Recognition of the chaperone IpgE by a minibinder

A methionine lies on an exposed strand of the bacterial chaperone IpgE, offering a partner both a backbone to pair with and a nonpolar side chain to cover. This strand and the surface around it were the target site for a series of variants of a 70-residue minibinder. All structures and outcomes described here were computed, and none was measured.

Target sequence: MEDLADVICRALGIPLIDIDDQAIMLDDDVLIYIEKEGDSINLLCPFCALPENINDLIYALSLNYSEKICLATDDEGGNLIARLDLTGINEFEDVYVNTEYYISRVRWLKDEFARRMKGY

Starting binder sequence: RRRRKLFFDFKLKEYSTEEEKLEAMEKMREIQLKEGNEPKIYVLTKDGDWYRLDKDGVKLLESAEERRRR

Structure prediction before any mutation:
């Protein structure tokens, strides 16, 4: 099964259309990019501004240790990015489960870092 | 390199009317065009409607009502 982006879109409930390099906004506030590069396919979400507090950066690194989703920064260092590599996943059910997992974790991350950056 | 700079603050403004919802999506579309992108953004609103934002405009793809009938 080669059209993994279409499977991801079906998992999200988007009406069937041809999609390349798509951005998807869910519930007015979660923006997910589907990035294809050669044989690689990744879900990317910028979920908060890069924290200025080093303890929040250390926290993000600690989540990388225990989580499937990679937390990184973009080329410019302006945002924290949640990345999930879907390369090589061939079964619709597996794509669906991973996409739903990703969305759930991104929402949690967004809320968690928003809370931390507020202080109160 | 093929990656585009990702943008944080893509959030629809709070809205209470259909007109305000459409205006918020139009502003998001305009931001993407200003950045030199060819936007292809799919938006699921809290009302459950799917929209597509692209260079041609803001288009309703499927309403929540239509989806409930499937």
């Amino acid at each position: 099964m080669e059209d993994l982006a279409d499977v991801i879109c079906r998992a999200l409930g988007i009406p069937l259309i041809d999609i390349d390099d798509q951005a998807i906004m869910l519930d007015d506030d979660v923006l997910i990019y589907i990035e294809k590069e050669g044989d690689s396919i990744n879900l990317l979400c910028p979920f908060c501004a890069l924290p200025e507090n080093i303890n929040d950066l250390i926290y993000a690194l600690s989540l990388n240790y225990s989580e499937k989703i990679c937390l990184a920064t973009d080329d410019e260092g302006g945002n924290l990015i949640a990345r999930l590599d879907l390369t090589g996943i061939n079964e619709f059910e597996d794509v669906y489960v991973n996409t739903e997992y990703y969305i759930s974790r991104v929402r949690w991350l967004k809320d968690e870092f928003a809370r931390r950056m507020k202080g109160y | 390199r093929r990656r585009r700079k990702l943008f944080f603050d893509f959030k629809l403004k709070e809205y209470s009317t259909e007109e305000e919802k459409l205006e918020a999506m139009e502003k998001m579309r305009e931001i993407q065009l200003k950045e030199g992108n060819e936007p292809k953004i799919y938006v699921l609103t809290k009302d459950g409607d799917w929209y597509r934002l692209d260079k041609d405009g803001v288009k309703l793809l499927e309403s929540a009502e239509e989806r409930r009938r499937r």

In the starting model, binder residues K40 to L44 ran alongside the target strand, making backbone hydrogen bonds to its A23, M25 and D27. Binder M28 and V43 covered the methionine, M25, while binder W50 lay against target G13, I14, P15 and I24. The binder's N-terminal loop crossed the neighbouring sheet around target Y33. Each round made one or more replacements in the best design so far.

1. The model suggested that T45->S left affinity for the target lower than before. Binder T45, in the first strand, had only grazed target D27 and D28, yet the serine variant could not be placed reliably. Those slight contacts did not explain the loss, although threonine's greater preference for strands may have mattered. The starting design was retained.

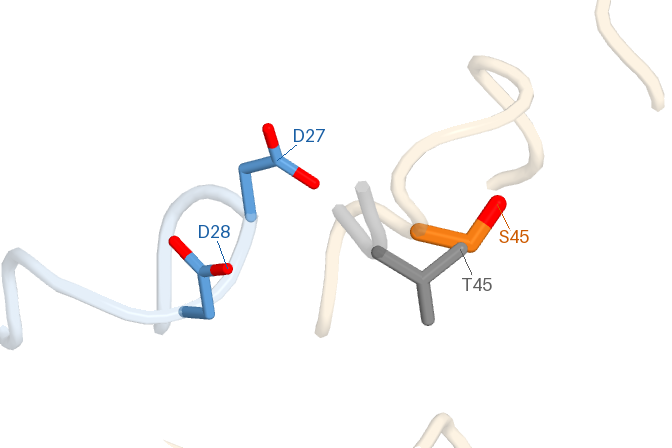
T45->S beside target D27 and D28, with the old side chain in gray, the new one in orange and target residues in blue. These views use one predicted model apiece and draw its polar contacts as dashes; the discussion ignores those that don't recur across predictions.

2. L6->F with W50->Y registered as about level in predicted affinity. Binder F6 kept target Y33, P46 and I81, exchanging target L44 for D74. The smaller binder Y50 still met target I14 and P15 but lost I24 and the hydrogen bond to G13, whose backbone now bonded to binder R67. Gains and losses may have cancelled, and neither replacement was kept.

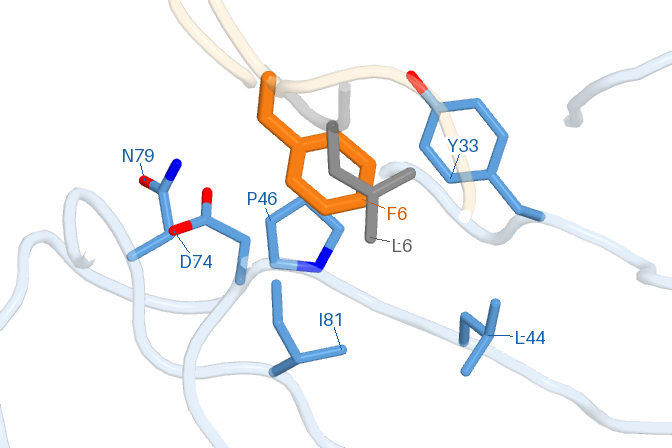
L6->F among target Y33, L44, P46, D74, N79 and I81.

3. Relative to the best design so far, L6->I, F8->Y and E62->R made the predicted interaction weaker. The original side chains had rested on the target's Y33 patch, C48 and P15, respectively. The variant gave no dependable binding geometry, so the loss could not be traced to one replacement, and all were dropped.

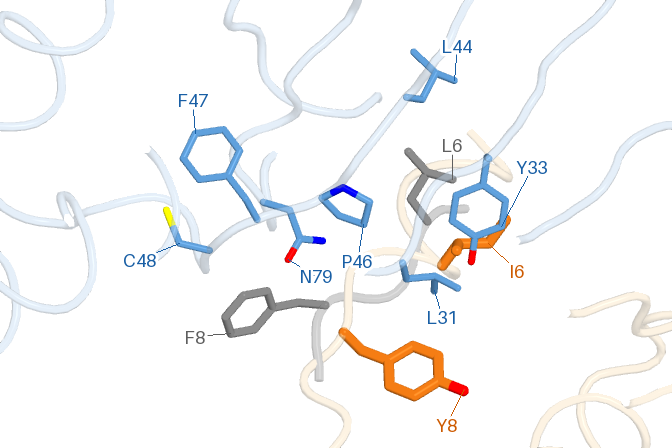
L6->I and F8->Y, laid onto the earlier design's pose, near target Y33, L44, P46 and C48.

4. Once K11->D and K40->R were introduced, the design was predicted to bind far more tightly. Binder R40 kept the backbone pairing with target A23 and traded contact with target Q22 for a salt bridge to D21, an interaction well suited to arginine's long, charged side chain. Binder D11 touched target D29 as the lysine had, while binder F7 and F10 gained contact with target Y33 and M25, respectively. Neither replacement was tested alone, and both were carried forward.

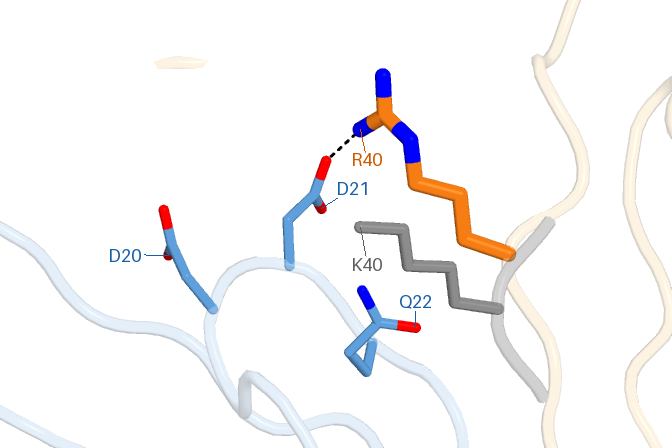
K40->R beside target D20, D21 and Q22.

5. R4->M counted as a gain for predicted binding. Binder R4 had formed a salt bridge with target D21 and leaned on Y33, whereas methionine lay across target Q22, A23 and Y33. Binder R40 lost its bridge to D21, but binder R1 took up that acid and bonded to the backbone of target D20. A flexible nonpolar chain probably fitted this spot better, leaving the acidic loop to R1. M4 was kept.

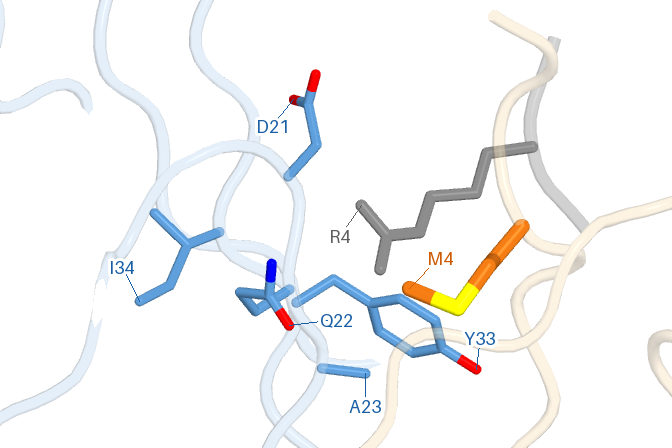
R4->M among target D21, Q22, A23, Y33 and I34.

6. With F8->Y, the modelled association seemed to hold. Either ring lay against target P46, F47, C48 and A49, suggesting that the shared aromatic surface did the work and the hydroxyl added little. The best design so far retained F8.

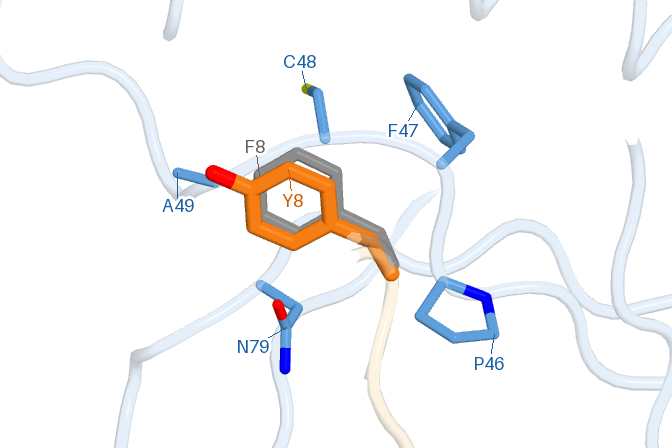
F8->Y beside target P46, F47, C48, A49 and N79.

7. The model suggested that F8->Y, L12->N and Y15->K together raised affinity. Binder Y8 lay on target P46, C48 and A49. Binder position 12 left target D28 and, as asparagine, just reached target K110, while position 15 had no persistent contact before or after. Since F8->Y alone had been neutral, the gain probably involved the other replacements, perhaps through removing a leucine from an acidic surface. All three were carried forward.

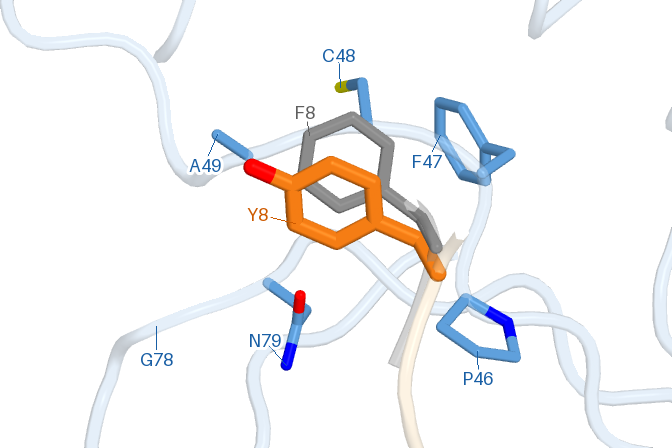
F8->Y with target P46 to A49, G78 and N79.

8. R3->K, K5->R and D9->L registered a steep fall in predicted affinity. Binder position 3 switched its salt bridge from target E35 to E76, and position 5 kept E76 but lost its backbone hydrogen bond to target Y33. Binder L9 met target M25 and D28, where aspartate had made no lasting contact, and binder R1 lost its hold on target D20 and D21. The new packing apparently did not repay the disturbed polar contacts, and the set was discarded.

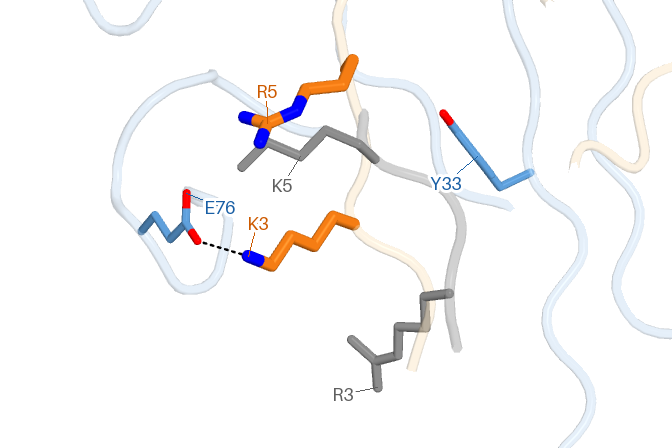
K5->R and R3->K near target Y33 and E76, with the old binder laid onto the new pose.

9. Relative to the best design so far, L6->F and N12->L made the computed interaction much weaker. Binder F6 added target P46, D74 and I81 to the leucine's contacts, and binder L12 paired with the backbone of target D28. However, the binder shifted, and its R1 came away from target D20 and D21. Local gains may thus have cost the fit elsewhere. Neither replacement was kept.

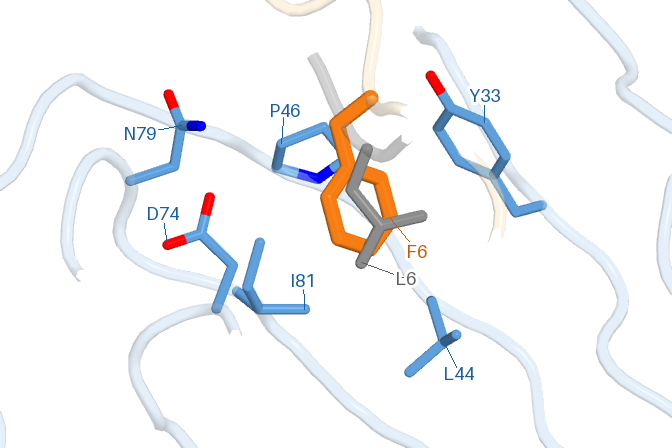
L6->F near target Y33, L44, P46, D74 and I81.

10. Once K13->S was introduced, the design became a far weaker binder in the model. Binder K13 had no stable partner, and serine only brushed target D28. Binder K21 gained a salt bridge to D28, while binder R1 lost target D20 and D21. The contacts at position 13 did not explain so large an effect, which may have been indirect. K13 stayed.

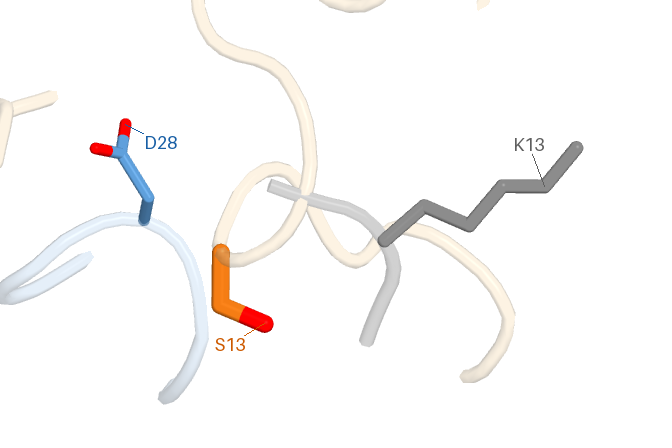
K13->S near target D28, with the old binder laid onto the new pose.

11. M4->R counted as a heavy loss for predicted binding. Arginine regained its salt bridge to target D21 and still touched Y33, but gave up Q22 and A23. Binder R1 lost target D20, and binder K5 lost its bond to target Y33. This reversal of round 5 supported the inference that nonpolar packing served better here than another charge, and M4 remained.

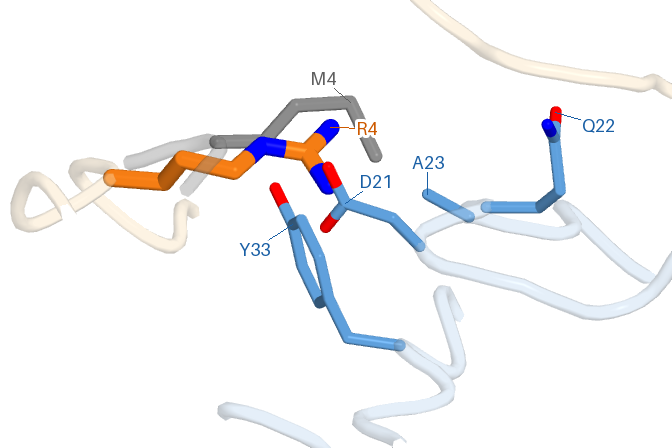
M4->R among target D21, Q22, A23 and Y33.

12. With Y42->I, the modelled association seemed to deteriorate sharply. Binder Y42 had sat at the centre of the strand pairing, its backbone bonded to target A23 and M25 and its ring against I17 and Q22. The variant had no trustworthy placement. Isoleucine generally suits strands, so loss of the ring's reach and broad face was the likelier cause. Y42 was retained.

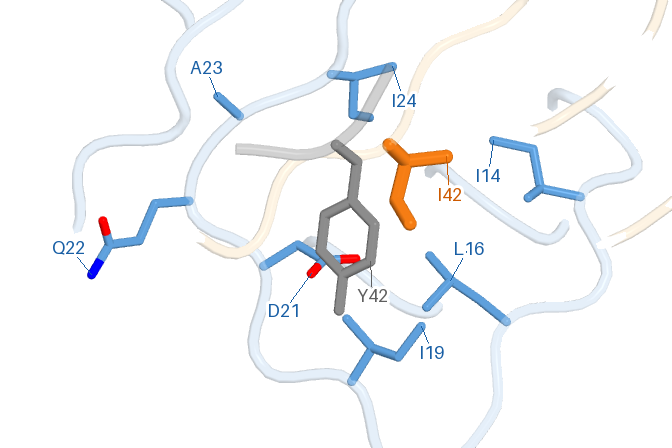
Y42->I near target I14, L16, I19 and D21 to I24.

13. The model suggested that R1->L left affinity far lower than before. The binder's first arginine had formed salt bridges with target D20 and D21 and a hydrogen bond to the D20 backbone. A leucine side chain could supply none of these, which probably explained why no reliable complex emerged. R1 stayed.

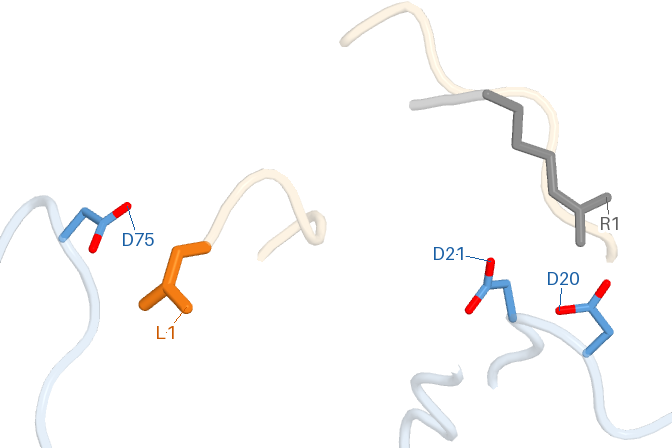
R1->L, laid onto the earlier design's pose, near target D20, D21 and D75.

14. Y8->E registered a large drop in predicted affinity. Binder Y8 had covered target P46, C48 and A49, but glutamate found no steady partner. The binder moved, losing the links from its R1 to target D20 and its R3 to target E35. A carboxylate was presumably a poor match for a nonpolar patch on an acidic protein, and Y8 was kept.

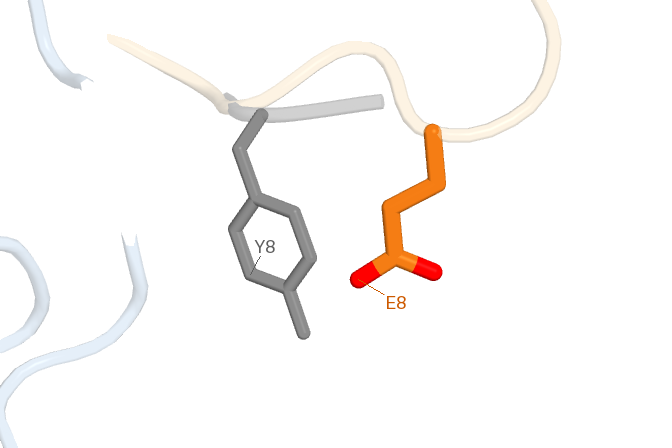
Y8->E, with the old binder laid onto the new pose and no target residue near enough to be drawn.

15. Relative to the best design so far, V43->L made the predicted interaction weaker. Both side chains touched target M25, but with leucine present, binder M28 lost that methionine and binder Y8 lost target P46. The longer side chain may have crowded the packing around M25, and new salt bridges elsewhere did not appear to compensate. V43 remained.

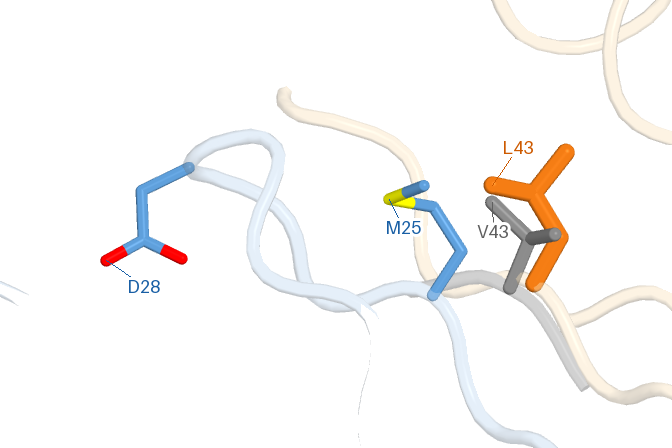
V43->L beside target M25 and D28.

16. Once R1->K, Y8->F and K46->Q were introduced, the design was expected to bind far more weakly. Binder K1 paired with target E37 in place of D20 and D21, binder F8 left the target's P46 patch, and binder position 46 moved from target D27 to D28. Phenylalanine had matched tyrosine in round 6, so the missing hydroxyl alone seemed an unlikely cause. The loss of R1 was plausible but not isolated, and the set was dropped.

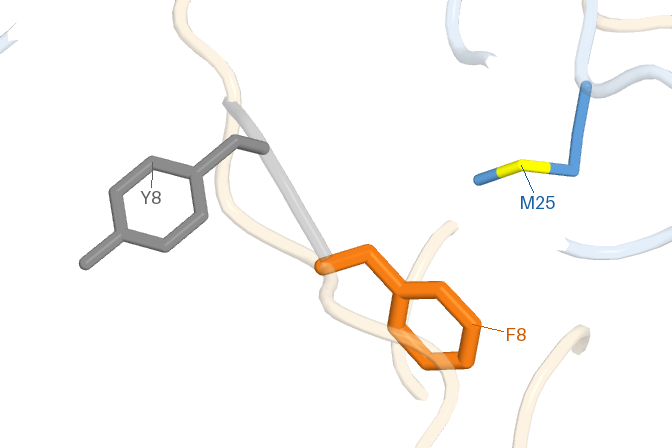
Y8->F near target M25, with the old binder laid onto the new pose.

17. R52->Y counted as a severe setback for predicted binding. Binder R52 had reached from the second strand to hydrogen-bond with target Q22, and the tyrosine variant could not be positioned with confidence. A rigid, neutral ring may have been unable to replace either that bond or the positive charge. R52 was retained.

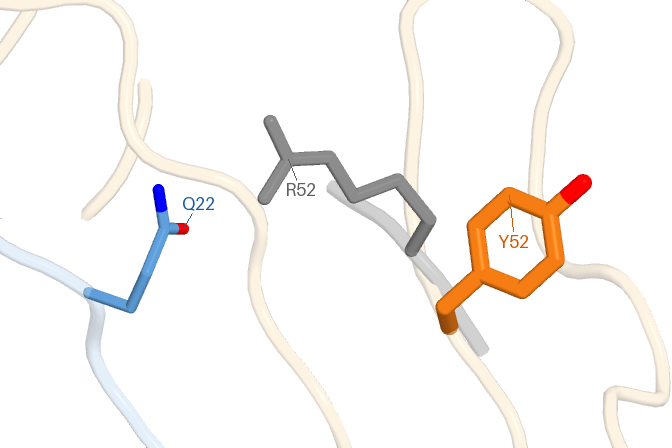
R52->Y beside target Q22.

18. With Y8->V, F10->W and R40->L, the modelled association seemed to deteriorate greatly. Binder V8 reached only target P46, and binder W10 skimmed target K110 just as phenylalanine had. Binder L40 lost the hydrogen bonds to target D21 and A23, and binder R1 left the acidic loop. Both the smaller side chain at position 8 and the frayed strand pairing could have contributed. None of these replacements was kept.

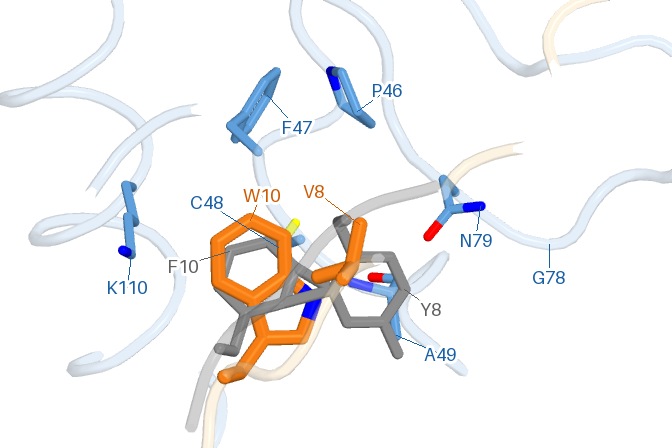
F10->W and Y8->V near target P46 to A49, N79 and K110.

The best design overall came from round 7 and was predicted to bind far better than the start, with a confidently modelled interface. It carried R4->M, F8->Y, K11->D, L12->N, Y15->K and K40->R.

Final binder sequence: RRRMKLFYDFDNKEKSTEEEKLEAMEKMREIQLKEGNEPRIYVLTKDGDWYRLDKDGVKLLESAEERRRR

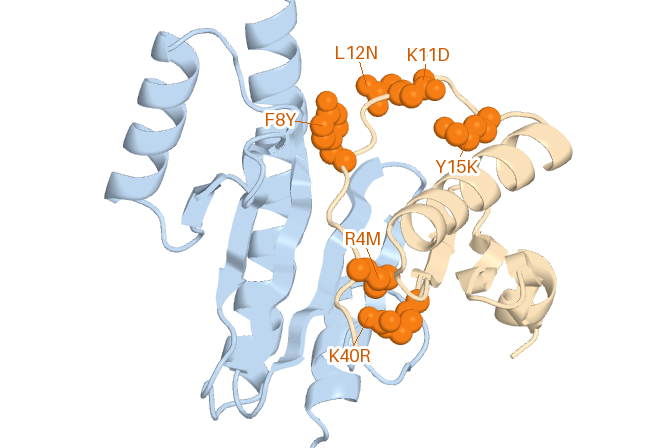
The whole final complex, with the target in pale blue, the binder in pale orange and side chains that differ from the start as orange spheres.

The predictions favored a binder whose residues 40 to 44 paired with the target backbone at A23, M25 and D27. Along that stretch they preferred tyrosine to isoleucine at binder position 42, and compact valine to leucine at 43, where it shared target M25 with binder M28. Nearby, threonine at 45 and arginine at 52 each outperformed the alternative tried, while binder W50 covered target I14, P15 and I24. Binder R40 and D11 were favored as a pair, and N12 and K15 as part of a group, so their individual worth remained uncertain.

In the binder's N-terminal loop, the predictions favored positive charges facing the target's acids: R1 at target D20 and D21, supported by R3 at target E35 and K5 at target E76. Among these charges they favored nonpolar packing, with methionine at 4 and leucine at 6 around target Y33, and an aromatic ring at 8 over target P46, C48 and A49. The changes to avoid were leucine at 1, arginine at 4, an acid at 8 and serine in place of K13. Added local contact was a poor guide, since several variants that gained it also lost the hold of binder R1 on the acidic loop and were predicted to bind far more weakly.